The target is a DUF3768 domain-containing protein from Alphaproteobacteria.

Target sequence: MISETLTRAEQIARLNDRARQGLDRTALVNFTRACLAEFCSDDTPSGLLAQAEMMKAMRQHAFVNDAHGERDFGQMTFHDTPVWFKIDYYDIDLEYGSEDPADASITRRVITIMLPSDY

Starting binder, a nanobody (VHH) numbered sequentially along its chain: QVQLVESGGGMVQPGGSLRLSCAASGFPFPVRIMAWVRRAPGKGPEWVSTISHNGGSTYYADSVKGRFTISRDNAKNTLYLQMNSLKPEDTALYYCARGYSSTIALTVNGLAYWGQGTQVTVSS

Structure prediction before any mutation:
Amino acid sequence: MISETLTRAEQIARLNDRARQGLDRTALVNFTRACLAEFCSDDTPSGLLAQAEMMKAMRQHAFVNDAHGERDFGQMTFHDTPVWFKIDYYDIDLEYGSEDPADASITRRVITIMLPSDY
Amino acid sequence: QVQLVESGGGMVQPGGSLRLSCAASGFPFPVRIMAWVRRAPGKGPEWVSTISHNGGSTYYADSVKGRFTISRDNAKNTLYLQMNSLKPEDTALYYCARGYSSTIALTVNGLAYWGQGTQVTVSS
């Protein structure tokens, strides 16, 4: 019989994977102003293209040595510049933190893509 | 491995002061809310105070408001609680606690990891 018992950290991490990979319809994705300013120069395509490329990089990010095991904070490189992301867990009303991030029915995830300076 | 190590507890007379410290490691400290929780003898856990990830917002239980001050030093990965005008009712084991993310938690249910605690005893 296959057991589905998971640690709380892994339960949270799997929901974070879904959000990061675009599989959670309730998740929100934000970019910091500093991050947008870095990649939306006068000589580039619209900021939407840069944002889509950063989201693709985030979807493809491999978590190596994720010591706390929740896959909610990642450090990647985009066009030779460090770009980081984090996942926050809100209640459904986006007012305070979720009472149980392992319970998707009461949690709304907000992903922030940022520069290290926004950390 | 998430680690939270509290220190600074001790015995003090009513009206006295103590400053608690919590050394944090094993997680990205500057992107987490942090909190203090206490457990009085024979009682369940009670949320005491929460501080936002950058220290810009602080929150306190009514029982400690005006007497306790939460702060953090993100360069040192350290959380603090300054406790003034201590009362016998403040006697408890005090825990440093990490939130799940940077979202504000004002209850014990919104806190993911707790330290081992440091004892504060207020008696005359």

All structures and binding effects described here are computed predictions, and none has been measured in an experiment.

## Thr103Val

The first mutant carries Thr103Val in the binder's CDR3. The threonine rests against target Asp88, Tyr89, Tyr90 and Gly97 and forms a hydrogen bond to the backbone of Tyr89. In the prediction, the mutant behaves as a better binder than the starting design, and it becomes the baseline.

Valine gives up the contact with target Tyr89, hydrogen bond included, but keeps the other three neighbors and adds Tyr96. The substitution exchanges a hydroxyl for a methyl group with little change in shape, which suggests that nonpolar contact beside these target tyrosines is worth more than the polar bond.

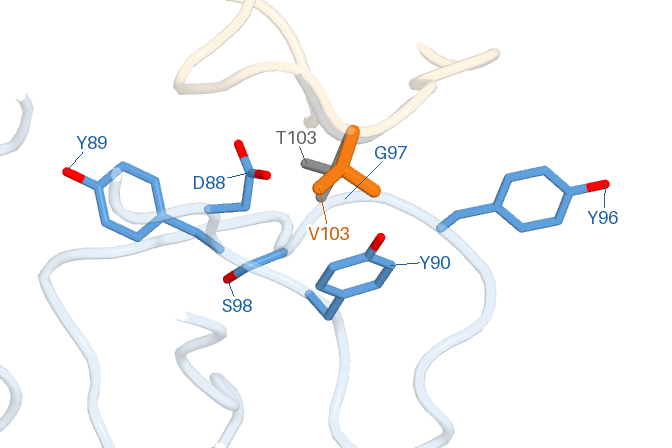
Thr103Val, with the old side chain in gray, the new one in orange, and target residues including Asp88, Tyr89, Tyr90, Tyr96 and Gly97 in blue. Here and below, any dashes link polar atoms that lie close in one sampled model; the text follows the consensus of the predictions, so the two can differ.

## Val31Ile

Val31Ile lengthens a CDR1 side chain whose only partner on the target is Tyr119. The predicted outcome for engagement of the target is an improvement, and the baseline becomes Val31Ile+Thr103Val.

Isoleucine still touches Tyr119 and also reaches target Phe73 and Lys86. Its extra carbon probably fills space that valine leaves open, burying more nonpolar surface against the aromatic rings and the lysine's hydrocarbon stem.

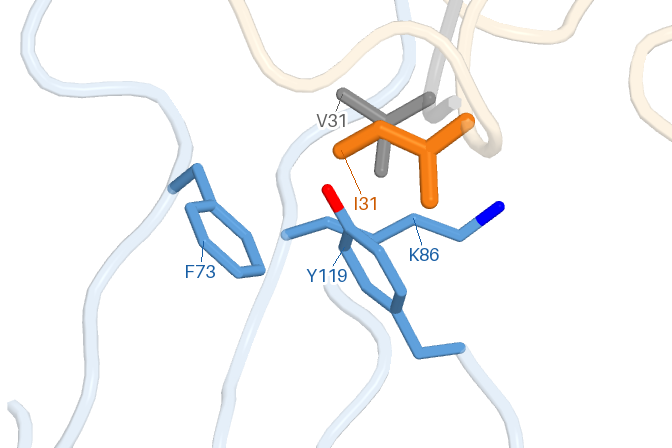
Val31Ile with target Phe73, Lys86 and Tyr119.

## Arg32Tyr

Arg32Tyr replaces the CDR1 arginine that forms a salt bridge with target Asp72. Here the substitution keeps predicted binding about steady, and the baseline retains arginine.

Tyrosine makes hydrogen bonds to target His68 and Asp72. Nearby, binder Pro28 loses contact with target Phe73, and binder Ile31 with target Lys86. The new bonds may roughly repay the lost ion pair and packing, so a positive charge does not appear essential at this position.

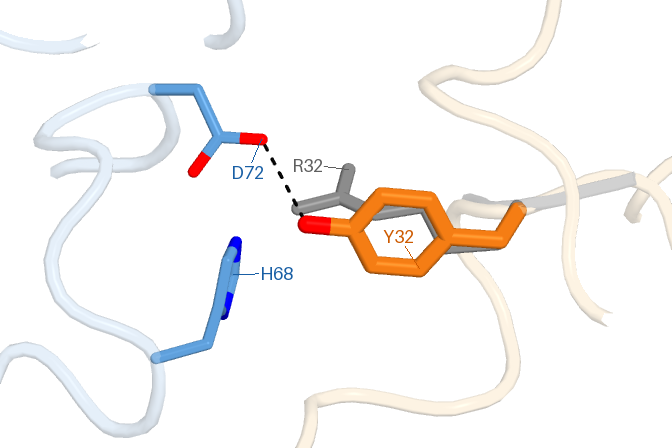
Arg32Tyr beside target His68 and Asp72.

## Arg98Ser

At the base of CDR3, Arg98Ser puts a short, neutral side chain in place of an arginine paired with target Glu70. The mutant is modelled as a compromised binder and is set aside.

Serine makes no lasting contact with the target. Binder Arg32, however, picks up a salt bridge to Glu70 and a hydrogen bond to target His68. This rearrangement may cushion the loss, although it seems not to replace the original pairing fully.

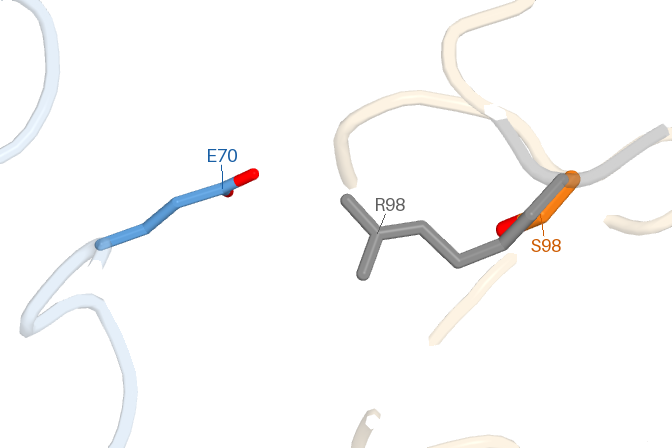
Arg98Ser with target Glu70.

## Ser101Arg

Ser101Arg alters a CDR3 serine that lies against target Asp88 and Tyr89 and hydrogen-bonds to the Tyr89 backbone. The computed outcome for target engagement is a large loss, so serine stays.

The mutant cannot be placed on the target with confidence, leaving its contacts unknown. A plausible explanation is steric: serine sits close against a target strand, where a long arginine may find no room, even with an acidic residue nearby.

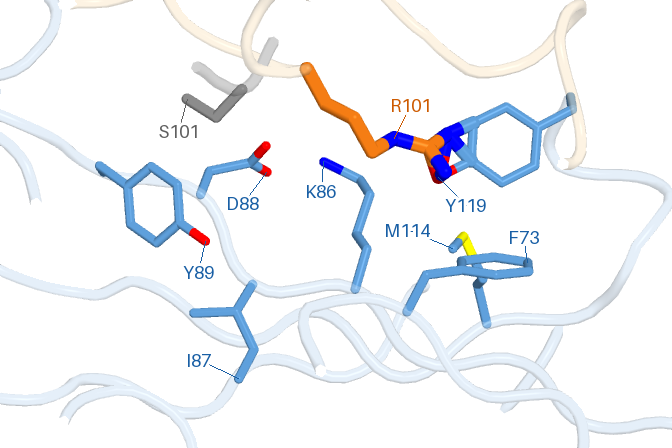
Ser101Arg with target residues including Phe73, Lys86, Asp88 and Tyr89.

## Ile31Leu

Ile31Leu moves the branch point of the CDR1 side chain that touches target Phe73, Lys86 and Tyr119. Here expected binding holds roughly level, and isoleucine remains in the baseline.

Leucine meets the same three residues, while a hydrogen bond from binder Tyr113 to target Glu70 disappears at no evident cost. Taken with the valine comparison, this suggests that the patch responds more to hydrophobic size and reach than to exact branching.

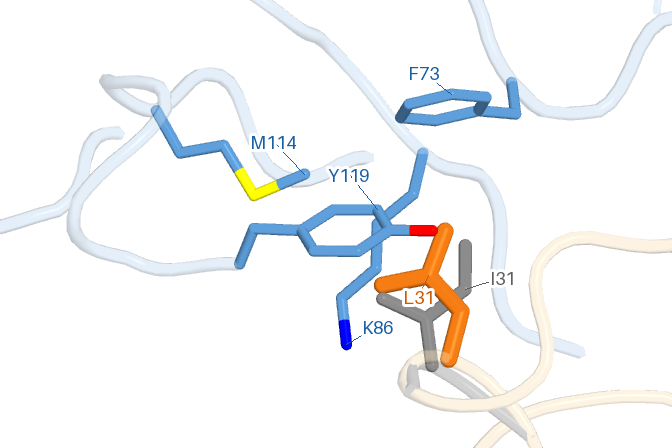
Ile31Leu with target Phe73, Lys86, Met114 and Tyr119.

## Tyr100Arg

Tyr100Arg exchanges a CDR3 tyrosine that hydrogen-bonds to target Arg8 and nestles against Ile12, Tyr89 and Pro101. The mutant behaves as a severely compromised binder in the prediction and is not kept.

Arginine still touches target Ile12 and Tyr89 and forms a salt bridge with Glu70, but it brings its positive charge close to Arg8. Binder Arg98 loses its own bridge to Glu70, and binder Pro30 and Ile31 part from target Tyr119 and Lys86, respectively. Charge repulsion, competition for the glutamate and removal of the aromatic ring may all contribute. A new salt bridge can be a poor bargain when it displaces an existing one.

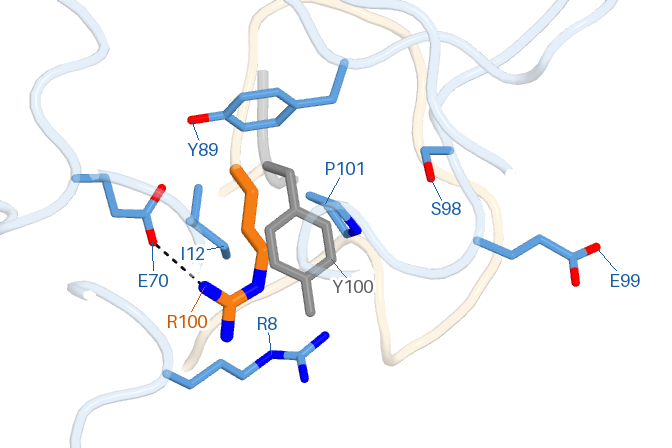
Tyr100Arg with target residues including Arg8, Ile12, Glu70, Tyr89 and Pro101.

## Pro28Val

Pro28Val changes a CDR1 proline that leans on target Phe73 and Tyr119. The predicted outcome for engagement is essentially no change, and the baseline keeps proline.

Valine preserves both aromatic contacts and adds one with target His68, to which its backbone also forms a hydrogen bond. The added contacts bring no clear benefit, perhaps because the loop gives up the rigidity that proline supplies.

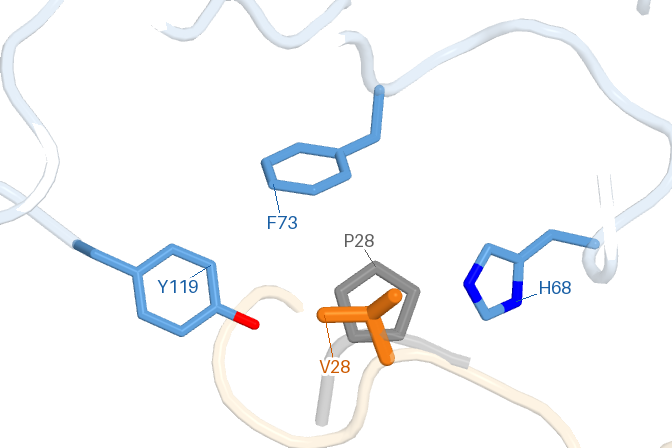
Pro28Val with target His68, Phe73 and Tyr119.

## His53Val

His53Val lies in CDR2, where the histidine has no persistent contact with the target. Here the substitution raises predicted binding, and the baseline becomes Val31Ile+His53Val+Thr103Val.

Valine makes no persistent contact either, and the only change noted elsewhere is loss of the hydrogen bond between binder Tyr113 and target Glu70. The contacts do not explain the gain. An indirect effect on the shape of the binder's loops is possible.

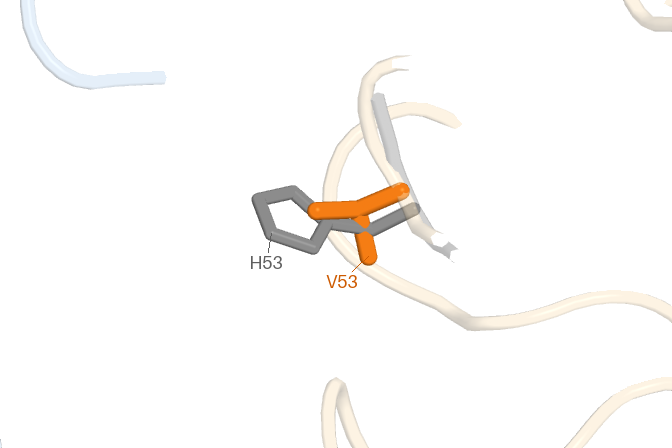
His53Val, with no target residue close enough to be drawn.

## Ser102Gly

Ser102Gly removes a CDR3 side chain that hydrogen-bonds to target Lys86 and Asp88, at a position whose backbone also bonds to Asp88. The mutant is computed to be a much weaker binder, and serine is retained.

Glycine only grazes Asp88, and none of these hydrogen bonds survives. A hydroxyl can accept a bond from lysine while donating one to aspartate, which suits it to this pair of opposite charges. The loss of the backbone bond as well suggests that serine helps hold the loop in place.

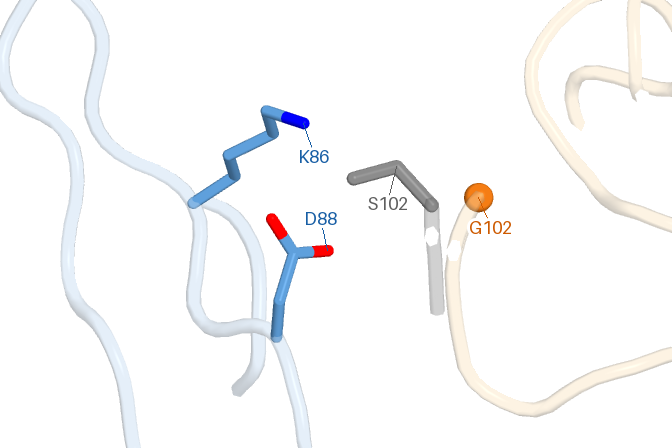
Ser102Gly beside target Lys86 and Asp88.

## Asn109Arg

Further along CDR3, Asn109Arg replaces an asparagine that both touches and hydrogen-bonds to target Glu99. The modelled outcome for engagement is no appreciable change, so the baseline stands.

Arginine stays against Glu99 and trades the hydrogen bond for a salt bridge. The costs of stripping water from the charges and ordering a long side chain may cancel the added attraction, leaving the two polar partners about equal.

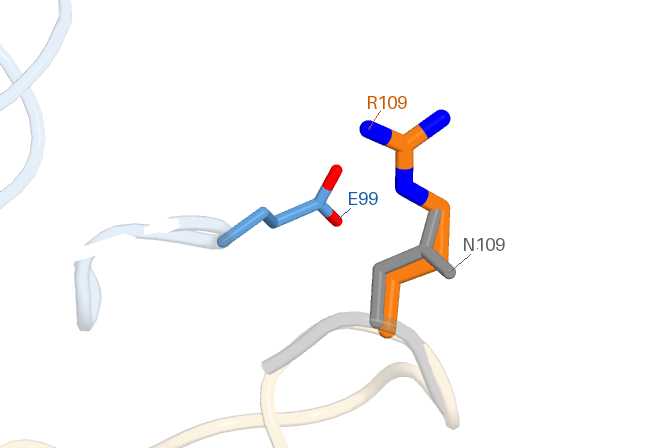
Asn109Arg with target Glu99.

## Asn109Phe

Asn109Phe puts an aromatic ring in place of the same asparagine, the hydrogen-bonding partner of target Glu99. Here the substitution lowers predicted binding and is not carried forward.

Phenylalanine lies against the glutamate but cannot hydrogen-bond to it. Since asparagine and arginine fare alike, the position seems to need a polar group that can satisfy the carboxylate, whether or not that group is charged.

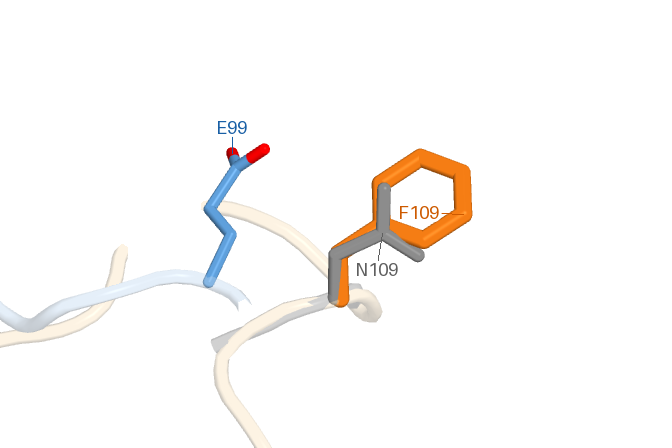
Asn109Phe with target Glu99.

## Arg98Gly

Arg98Gly removes the CDR3 side chain that forms the salt bridge to target Glu70. In the prediction, the mutant behaves as a greatly compromised binder, and arginine stays in the baseline.

No reliable arrangement of the complex emerges, so any explanation is tentative. Glycine cannot pair with the glutamate, and it may also loosen the base of CDR3, which could account for a larger penalty than serine incurs.

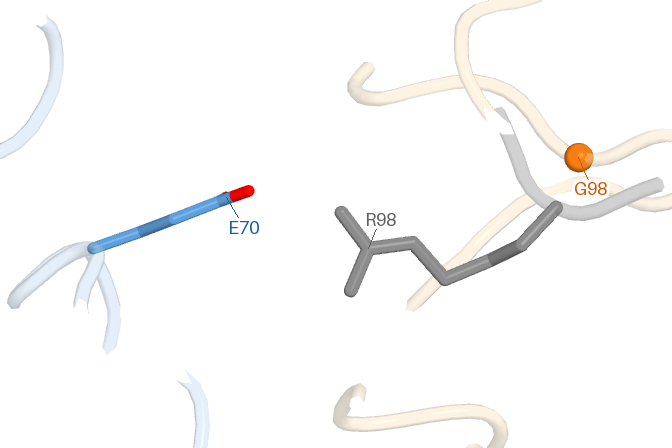
Arg98Gly with target Glu70.

## Ser101Gly

Ser101Gly trims away the CDR3 side chain at a position that contacts target Asp88 and Tyr89 and bonds to the latter's backbone. The expected outcome for target engagement is a loss, and the substitution is left out.

Glycine makes only glancing contact with those two residues, and the hydrogen bond is gone. The penalty is milder than with arginine, consistent with a tight site that tolerates a gap better than extra bulk but prefers a small polar side chain to either.

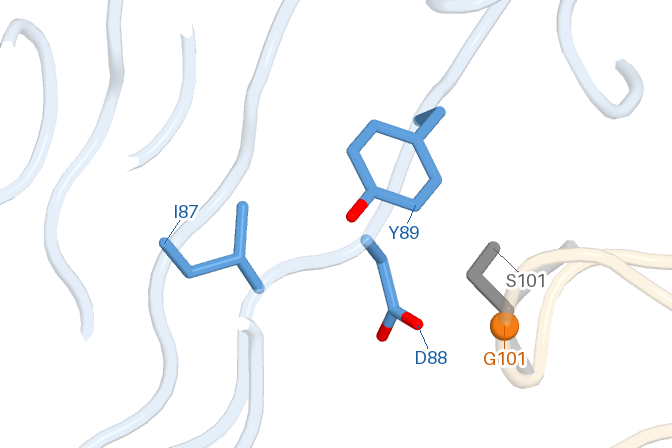
Ser101Gly with target Ile87, Asp88 and Tyr89.

## Arg98Glu

Arg98Glu reverses the charge of the binder residue paired with target Glu70. Here computed binding falls sharply, and the baseline is unchanged.

The new glutamate merely brushes target His68. Binder Tyr100 gains contact with target Glu70, and binder Ser101 and Thr107 gain hydrogen bonds to target Asp88 and the Glu99 backbone, respectively. In CDR1, however, Pro28 and Pro30 lose target Tyr119, and Ile31 loses target Phe73. Repulsion from Glu70 probably shifts the binder on the surface. All three replacements of Arg98 remove its salt bridge and weaken predicted binding, which points to this ion pair as an anchor.

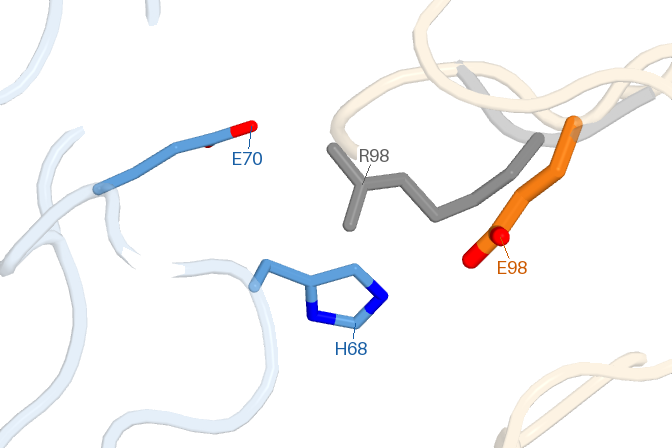
Arg98Glu with target His68 and Glu70.

## Gly26His

Gly26His adds a side chain in CDR1 where glycine only skims target Ala67 and His68. The mutant is predicted to behave as a binder roughly equivalent to the baseline, which keeps glycine.

Histidine makes only faint contact with Ala67. The position appears to lie at the rim of the interface, where a larger residue can be accommodated without contributing much.

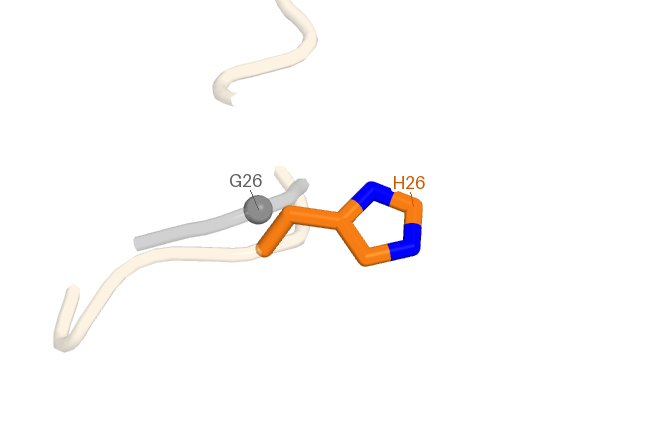
Gly26His, with no target residue near enough to be shown.

## The resulting design

The best design overall is Val31Ile+His53Val+Thr103Val. It is predicted to bind far better than the starting design, and its interface is modelled with moderate confidence.

Final sequence: QVQLVESGGGMVQPGGSLRLSCAASGFPFPIRIMAWVRRAPGKGPEWVSTISVNGGSTYYADSVKGRFTISRDNAKNTLYLQMNSLKPEDTALYYCARGYSSVIALTVNGLAYWGQGTQVTVSS

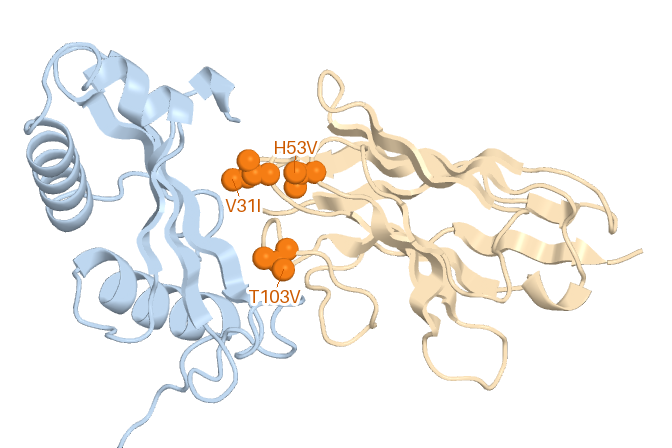
The whole final complex, with the target in pale blue, the binder in pale orange, and the side chains that differ from the start as orange spheres.

## What the target asks of a binder

The predictions favor a CDR3 with closely matched polar contacts at its center. Binder Arg98 supplies a positive charge for target Glu70, while binder Tyr100 offers a neutral hydrogen-bonding group to target Arg8 and a ring to Ile12, Tyr89 and Pro101. Small hydroxyl-bearing residues at binder positions 101 and 102 suit the target strand that carries Lys86, Asp88 and Tyr89.

Around this center, the predictions favor aliphatic side chains: valine at binder position 103, beside target Tyr90 and Tyr96, and isoleucine or leucine at 31, against target Phe73, Lys86 and Tyr119. Valine is also preferred to histidine at binder position 53, for reasons the contacts leave open. Binder positions 32 and 109 accept either charged or neutral polar partners for target Asp72 and Glu99, and positions 26 and 28 tolerate the substitutions tried. Binder Pro30, Ile104, Leu106 and Thr107 also contact the target, but their preferences are untested.

The predicted liabilities in the binder are loss or reversal of the charge at 98, arginine at 100 or 101, glycine at 101 or 102, and a nonpolar ring at 109.